Mutational analysis of an antibody Fv modelled against 5-carboxymethyl-2-hydroxymuconate Delta-isomerase

Target, 5-carboxymethyl-2-hydroxymuconate Delta-isomerase from Pseudoalteromonas: MPHFILEHSANLPIETEALVSQVQQFACACGLFDPTSVKTRAVAFEHFQLGDGKQGFIHLQIHMMAGRTLEQKQMLTEGALKLLLAKVGEHFALSVHCYDLLSDIYRKN

Starting Fv, with heavy (HC) and light (LC) chains each numbered sequentially: VH: QVQLVESGAEVKKPGSSVKVSCKASGGTFSFLNFSWVRQAPGRGLEWMGRFLVMMGKANYAQNFPGRVTITADKSTSTVYMELRSLTSDDTAVYYCARLDLVEGADVWGQGTMVTVSS VL: AIRMTQSPSTLSASVGDRVTITCRASQTVNSWLAWYQQKPGKAPKLLIYDASKLQSGVPSRFSGSGSGTEFTLTISSLQPDDFATYYCQQQYNPPWITFGQGTRLEIK

Co-folded model of the target and the binder:
């Protein structure tokens, strides 16, 4: 059930479909989730401005059911950040954050 | 800097089991993941399984059906691989390695020679 | 399971030669491919990850390329220290990991 959402500048040096596939594979490999429930997607921003002068950006949001420990979340976001850095390099502003979903108000078919 | 030290060489009889240890130092053990890889004399590398310490989760290669168990002891920072129902085909060097989910196996133990003979 | 096939199985070359080792996957592994070097009696050493990324401390004469099902490891100018066995490895279909059968690079 986790959702991995890549928000990024339109100028990535990697095909967006390949980046989505890479994030999906990481999510399936990390052991936190049922691989059949992982959903990964991307949206590109053609218009952006960055205060730090970086070439572009990727921000990854990870929405997952509550119940993981802080250490599990740190391992997840640090691992995902390492993946993003390997794919686009240090000239992009990279960030990852995960968010707890409440089961009482989450619905799916 | 993570270092991996494996247990000493073993000589085993067919039909018995072996349990190889891999002690990790130089990092926070619960954040480590491990692979076990073996190599028969003159042969290539063969992946046996992985262990994700934070999750307490193991996954095993399909070519060792029911014969491999990988566990960890957080109090001693040690991962174990047990191989059961040994045959002479299991004579090999057994490596533990730190498994980085992005980079692969970036730190390796020195290897443990297991010899299976009657 | 994804099978990894290396060619050639053995390669003879001289110091200063440019050599190329290939690795073919039975199905796509995207870019989730690593290369390892192993010398006799030693544990493997990671050289390349993510198909083309050089591991820290690995000489720049090593390079990797490819994606999908076809990958190459290239050594641009062989040094004496490079005579070893080389393995490719995939981790595309988690949790599964598969190694190629190895390529032994020996002095001519």
């Amino acid at each position: 059930m986790p959702h991995f959402i890549l928000e990024h500048s339109a100028n990535l040096p990697i095909e967006t479909e390949a980046l989505v596939s890479q994030v999906q594979q990481f999510a399936c490999a990390c052991g936190l989730f049922d691989p059949t429930s992982v959903k990964t997607r991307a949206v590109a921003f053609e218009h952006f401005q960055l205060g730090d002068g970086k070439q572009g950006f990727i921000h990854l949001q990870i929405h997952m059911m509550a119940g993981r420990t802080l250490e599990q979340k740190q391992m997840l976001t640090e691992g995902a950040l390492k993946l993003l850095l390997a794919k686009v390099g240090e000239h992009f502003a990279l960030s990852v954050h995960c968010y707890d979903l409440l089961s009482d108000i989450y619905r799916k078919n | 800097q993570v270092q991996l030290v494996e247990s000493g060489a073993e000589v085993k009889k067919p039909g018995s089991s072996v349990k190889v240890s891999c002690k990790a130092s130089g990092g926070t053990f619960s954040f480590l993941n491990f692979s076990w890889v073996r190599q028969a004399p003159g042969r290539g590398l063969e992946w046996m399984g992985r262990f994700l310490v934070m999750m307490g989760k193991a996954n095993y290669a399909q070519n060792f059906p029911g014969r491999v168990t990988i566990t960890a002891d957080k109090s001693t920072s040690t991962v174990y691989m047990e191989l059961r129902s040994l045959t002479s085909d299991d004579t090999a060097v057994y490596y533990c390695a730190r498994l980085d989910l992005v980079e692969g196996a970036d730190v390796w133990g020195q290897g443990t020679m297991v010899t299976v003979s009657s | 399971a994804i099978r990894m096939t290396q060619s050639p199985s053995t390669l003879s070359a001289s110091v200063g030669d440019r050599v190329t080792i290939t690795c073919r996957a039975s199905q796509t592994v995207n870019s989730w491919l690593a290369w390892y070097q192993q010398k006799p009696g030693k544990a493997p050493k990671l050289l390349i990850y993510d198909a083309s990324k050089l591991q820290s401390g690995v000489p720049s004469r090593f390079s990797g390329s490819g994606s999908g099902t076809e990958f190459t490891l290239t050594i641009s100018s062989l040094q004496p220290d490079d005579f070893a066995t080389y393995y490719c490895q995939q981790q595309y279909n988690p949790p599964w990991i598969t190694f190629g059968q190895g390529t032994r690079l020996e002095i001519k």

All structures, and all gains, losses and neutral effects described here, were computed rather than measured.

(1) LC N30D was evaluated, and the resulting Fv was predicted to bind more tightly than the starting design. In CDR-L1, both Asn30 and Asp30 hydrogen-bonded to target Ser21, so no new contact explained the gain. A carboxylate may have accepted that bond more strongly than an amide. This mutant became the running best.

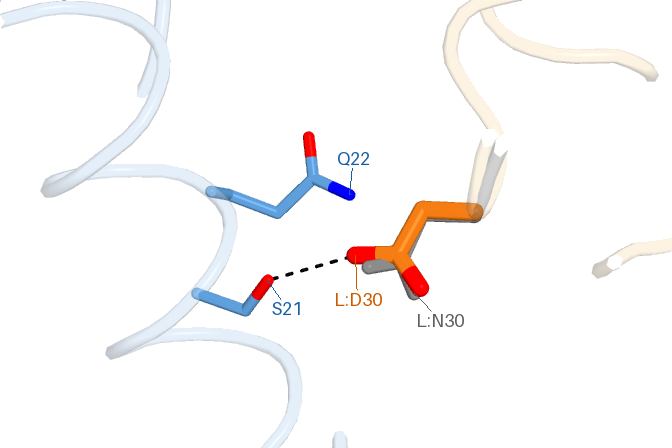
LC N30D beside target Ser21 and Gln22, with the old side chain in gray, the new one in orange and target residues in blue. In every panel, a dashed line is a polar contact in that particular model; the text goes by what most predictions agree on, which may be fewer bonds.

(2) For the HC V102N + LC Y92D mutant, predicted binding deteriorated sharply. HC Val102 in CDR-H3 had rested against target Leu83, and LC Tyr92 in CDR-L3 against target Gln25, but the mutant could not be placed reliably on the target. Both mutations replaced a packing side chain with a strongly polar one, and either could have been responsible. Neither was kept.

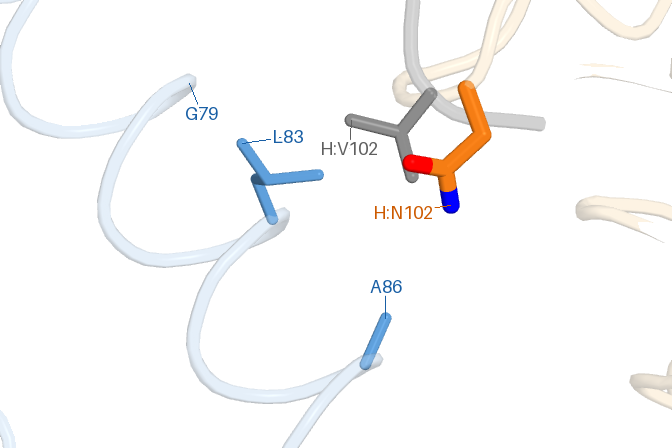
HC V102N, superimposed on the earlier design's pose, with target Gly79, Leu83 and Ala86.

(3) Modelled binding with HC L52R + LC Y92F worsened greatly, and no dependable binding mode emerged. HC Leu52 in CDR-H2 had only grazed target Ala29, Cys30 and Gly31, a patch that offered no countercharge to a long, basic arginine. LC Phe92 preserved the ring that had lain against target Gln25 and lacked only the hydroxyl. The arginine was thus the likelier cause on chemical grounds, although it was not tested alone. Both mutations were discarded.

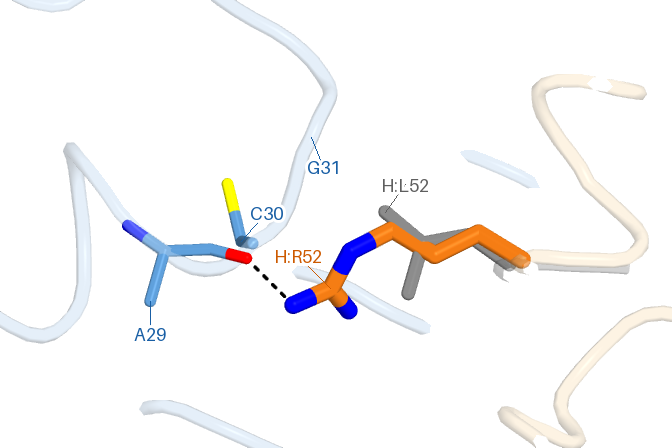
HC L52R with target Ala29, Cys30 and Gly31.

(4) The LC D30S mutant appeared in the model to bind less strongly than the running best. LC Asp30 had hydrogen-bonded to target Ser21, whereas the shorter, neutral serine bonded to target Gln22. Together with mutant 1, this suggested that an acidic side chain suited the position better than a neutral polar one. LC Asp30 was retained.

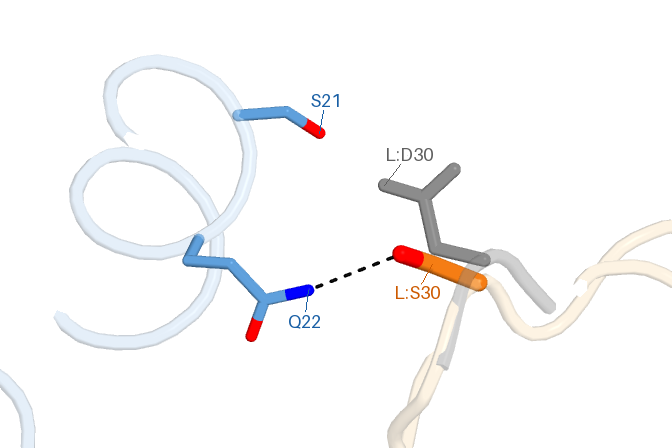
LC D30S with target Ser21 and Gln22.

(5) HC M54L + M55Q gave an Fv predicted to bind about as tightly as the running best. In CDR-H2, Leu54 reproduced the packing of Met54 against target Glu71, Gln72 and Met75. HC Met55 had touched target Gly31, Leu32, Gln72 and Met75; glutamine kept only the Leu32 contact but added a hydrogen bond to the backbone of target Cys30. LC Asp30 also gained a bond to target Gln22. The new polar contacts may have offset the lost packing, and the pair was not adopted.

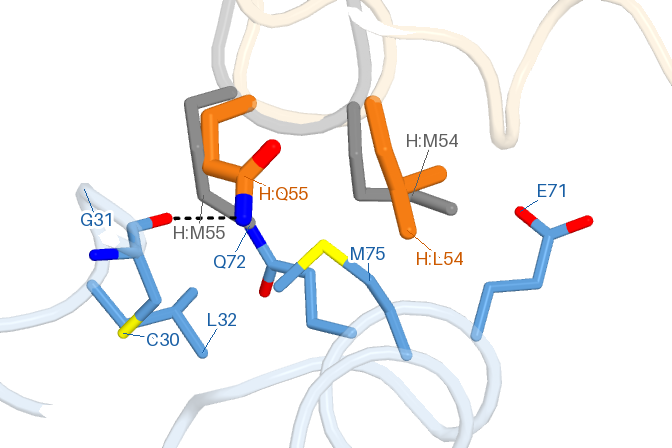
HC M54L + M55Q with target Cys30, Gly31, Leu32, Glu71, Gln72 and Met75.

(6) For the LC K53L mutant, computed binding persisted essentially unchanged. Lys53 in CDR-L2 had hydrogen-bonded to the backbone of target Ala86, and leucine instead leaned against that residue. A polar and a nonpolar contact seemed to serve equally well here. The lysine stayed.

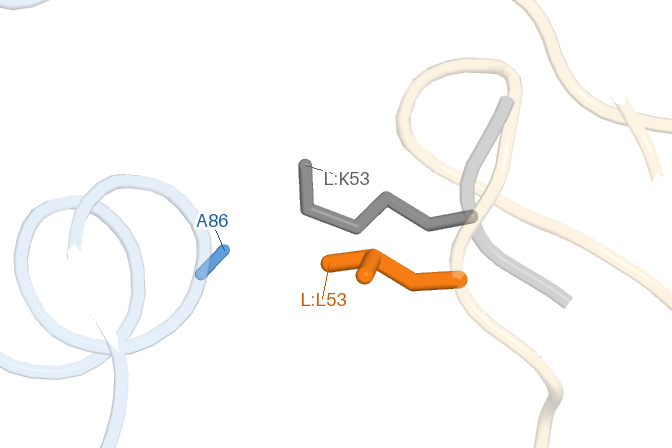
LC K53L with target Ala86.

(7) Predicted binding with LC P94I held steady. Isoleucine covered the same target residues as this CDR-L3 proline, Cys28 and Ala29, which implied that the rigid proline ring was not required for the contact. The mutation was not carried forward.

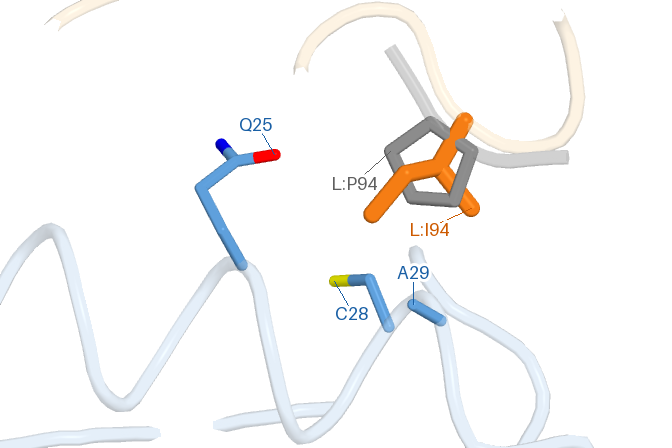
LC P94I with target Gln25, Cys28 and Ala29.

(8) The LC D30E + S31T mutant was expected to bind more strongly than the running best. LC Glu30 kept the negative charge and, being one methylene longer, hydrogen-bonded to both target Ser21 and Gln22, where aspartate had bonded only to Ser21. LC Thr31 preserved the serine's bond to target Gln22 and added one to target Lys87. The wider polar network plausibly accounted for the gain, though the two contributions were not separated. Both mutations entered the running best.

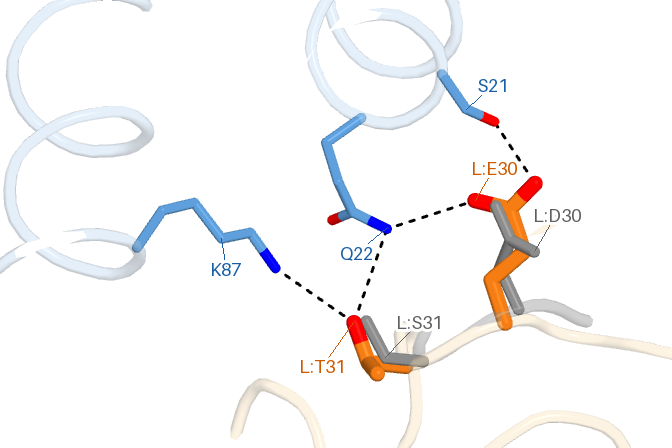
LC D30E + S31T with target Ser21, Gln22 and Lys87.

(9) HC L101S was evaluated, and the resulting Fv was predicted to be a far looser binder than the running best. Leu101 in CDR-H3 had nestled against target Phe26 and Cys30; with serine, the model found no convincing arrangement of the complex. A small hydroxyl side chain presumably could not cover this hydrophobic patch. Because the mutation was made alone, it marked HC Leu101 as a likely anchor, and the leucine was retained.

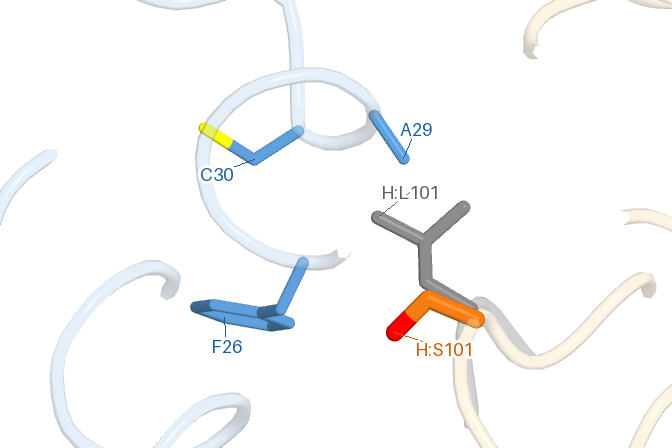
HC L101S with target Phe26, Ala29 and Cys30.

(10) For the LC P94S mutant, modelled binding stayed about the same. Serine still touched target Ala29 but gave up the proline's contact with target Cys28, which therefore seemed to contribute little. The running best was unchanged.

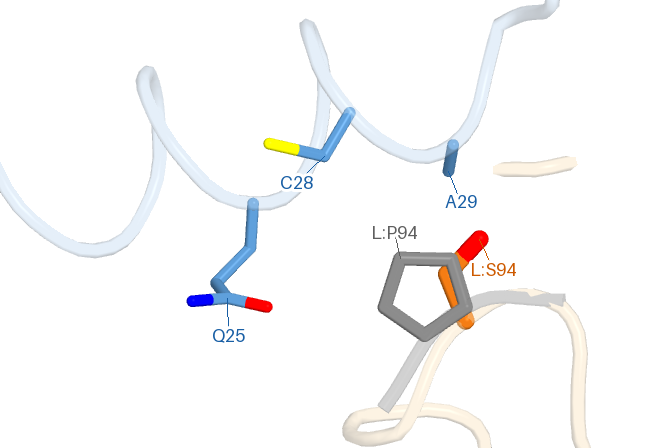
LC P94S with target Gln25, Cys28 and Ala29.

(11) Predicted binding with HC F31R improved. Phe31 in CDR-H1 had lain against target Glu71, whereas arginine formed a salt bridge with target Glu78 and a hydrogen bond to target Gln74. A long, basic side chain probably complemented this acidic helix face better than an aromatic ring. The gain came despite lost packing between HC Met55 and target Met75, and between HC Asp100 and target Lys82. The mutation was carried forward.

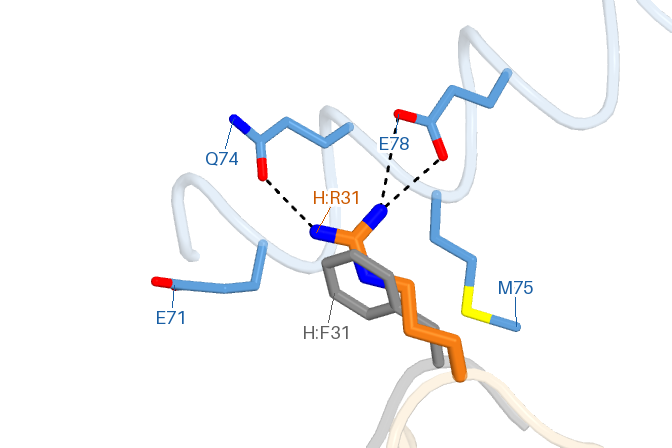
HC F31R with target Glu71, Gln74, Met75 and Glu78.

(12) The HC M55E + LC K53N mutant seemed, by computation, to bind about as strongly as the running best. HC Glu55 stayed against target Leu32 and replaced the methionine's packing on target Gln72 with a hydrogen bond. LC Asn53 kept the bond to the backbone of target Ala86 but no longer packed against it. Elsewhere, HC Glu103 lost its salt bridge and packing with target Lys82, with no evident net cost. Neither mutation was adopted.

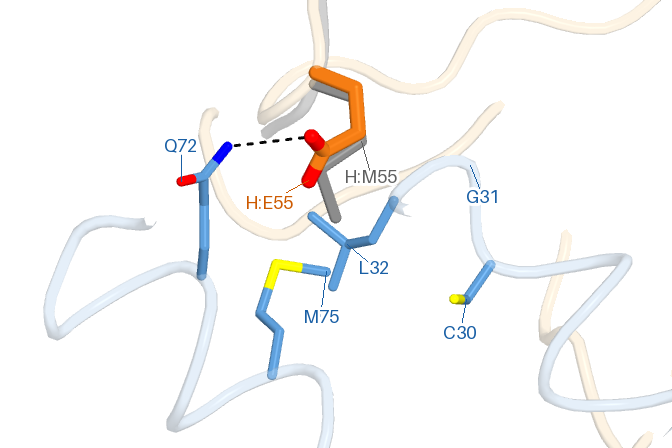
HC M55E with target Cys30, Gly31, Leu32, Gln72 and Met75.

(13) HC M54L alone produced an Fv with about the same predicted affinity as the running best. As in mutant 5, leucine took over the methionine's contacts with target Glu71, Gln72 and Met75, suggesting that either medium-sized nonpolar side chain fitted this surface. The running best was left as it stood.

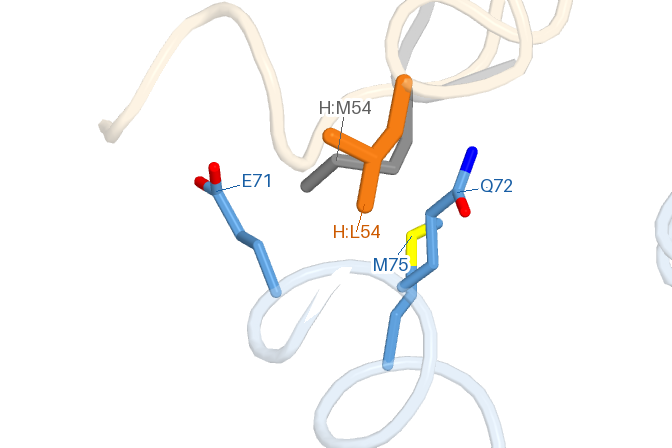
HC M54L with target Glu71, Gln72 and Met75.

(14) For the HC M54L + HC A105L + LC P95T mutant, predicted binding improved. HC Leu54 again preserved the methionine's contacts. Neither HC position 105 in CDR-H3 nor LC position 95 in CDR-L3 touched the target consistently, before or after mutation. Elsewhere, HC Lys57 came to rest on target Gly31 and the LC Tyr92 backbone bonded to target Gln25, while LC Lys53 and Pro94 lost packing on target Ala86 and Cys28, respectively. Since M54L alone had been neutral, the gain probably required one or both of the other mutations, perhaps acting through loop conformation. All three were kept.

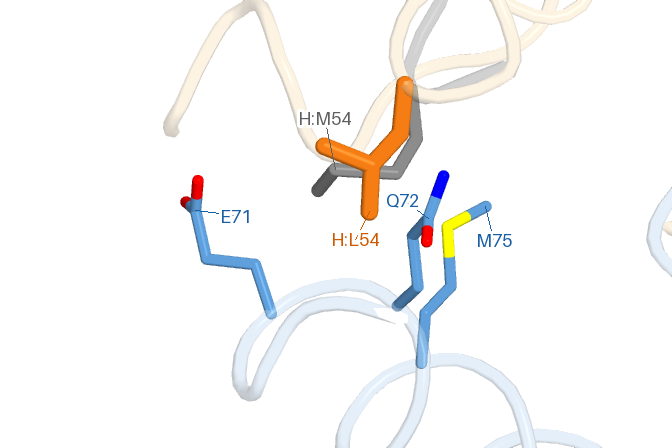
HC M54L with target Glu71, Gln72 and Met75.

(15) Computed binding with HC M55E held at about the level of the running best. Glutamate lay against target Leu32 as methionine had, presumably through its methylene groups, while HC Lys57 lost contact with target Gly31. The position appeared to tolerate a charge without profiting from it, and the methionine remained.

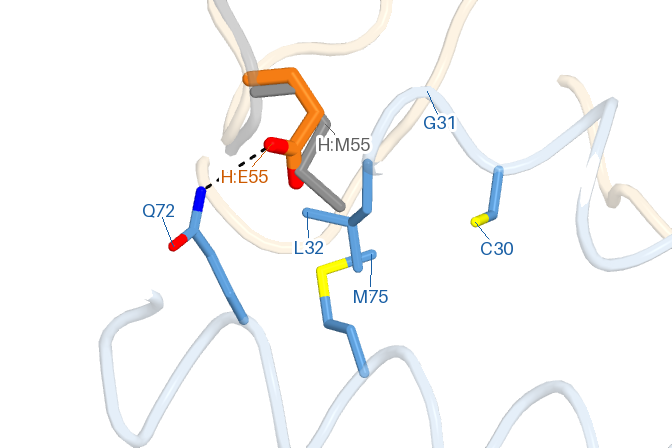
HC M55E with target Cys30, Gly31, Leu32, Gln72 and Met75.

(16) The HC M55E + LC P94Y + LC I97Y mutant was predicted to bind more strongly than the running best. HC Glu55 touched target Gly31 as well as Leu32, and LC Tyr94 covered target Cys28 and Ala29, where proline had reached only Ala29. LC position 97 in CDR-L3 made no lasting target contact as either residue. LC Trp32 gained a hydrogen bond to target Gln22, and HC Lys57 lost its packing on target Gly31. M55E alone had been neutral, which pointed to one or both tyrosines or to the combination. Contact with target Cys28 was an incomplete explanation, since mutants 7 and 10 had kept and lost it with little effect. All three mutations were kept.

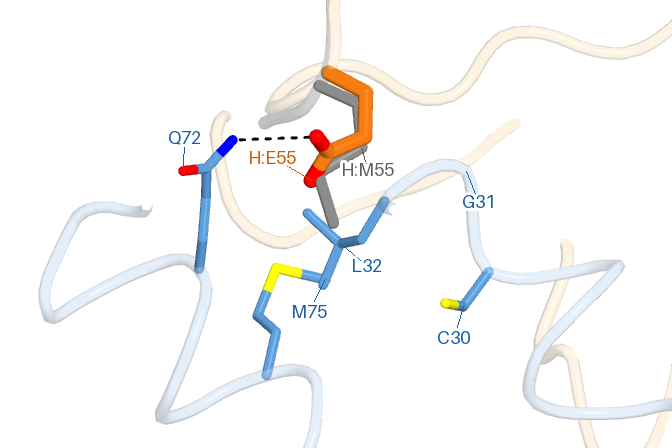
HC M55E with target Cys30, Gly31, Leu32, Gln72 and Met75.

Mutant 16 was the best design overall, with a confidently modelled interface and far stronger predicted binding than the starting Fv. It carried HC F31R + M54L + M55E + A105L and LC N30E + S31T + P94Y + P95T + I97Y.

Final Fv: VH: QVQLVESGAEVKKPGSSVKVSCKASGGTFSRLNFSWVRQAPGRGLEWMGRFLVLEGKANYAQNFPGRVTITADKSTSTVYMELRSLTSDDTAVYYCARLDLVEGLDVWGQGTMVTVSS VL: AIRMTQSPSTLSASVGDRVTITCRASQTVETWLAWYQQKPGKAPKLLIYDASKLQSGVPSRFSGSGSGTEFTLTISSLQPDDFATYYCQQQYNYTWYTFGQGTRLEIK

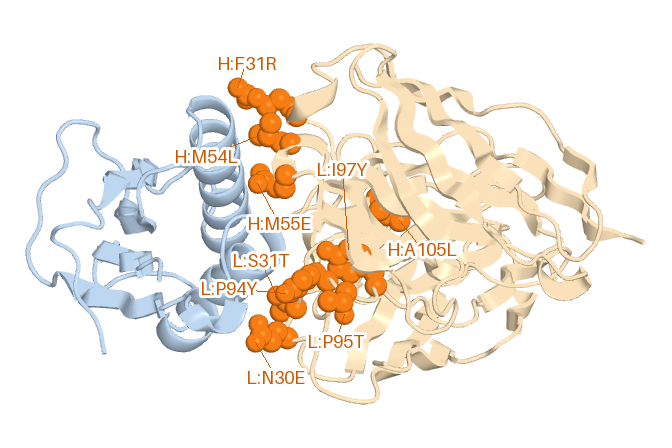
The whole final complex, with the target in pale blue, the Fv in pale orange and side chains that differ from the start as orange spheres.

Taken together, the predictions favored a hydrophobic centre surrounded by matched polar contacts. At the centre, HC Leu101 covered target Phe26 and Cys30, HC Val102 and LC Trp32 met target Leu83, and LC Trp32 and Tyr92 lay against target Gln25. Around it, the model preferred an acidic residue at LC 30 for target Ser21 and Gln22, alongside LC Thr31, and arginine at HC 31 for target Glu71, Gln74 and Glu78. Salt bridges from HC Asp100 and Glu103 to target Lys82, and from LC Asp50 to target Lys87, were present in the final model, although those positions were never mutated.

HC 54 accepted either methionine or leucine, while HC 55, LC 53 and LC 94 tolerated varied chemistry. The changes at HC 105 and LC 94, 95 and 97 were favored only as parts of combinations. The predictions argued against serine at LC 30 and, most strongly among single mutations, against a small polar residue at HC 101. They also disfavored HC V102N + LC Y92D and HC L52R + LC Y92F, so the cautious course was to keep HC 52 and HC 102 nonpolar and to leave LC Tyr92 in place.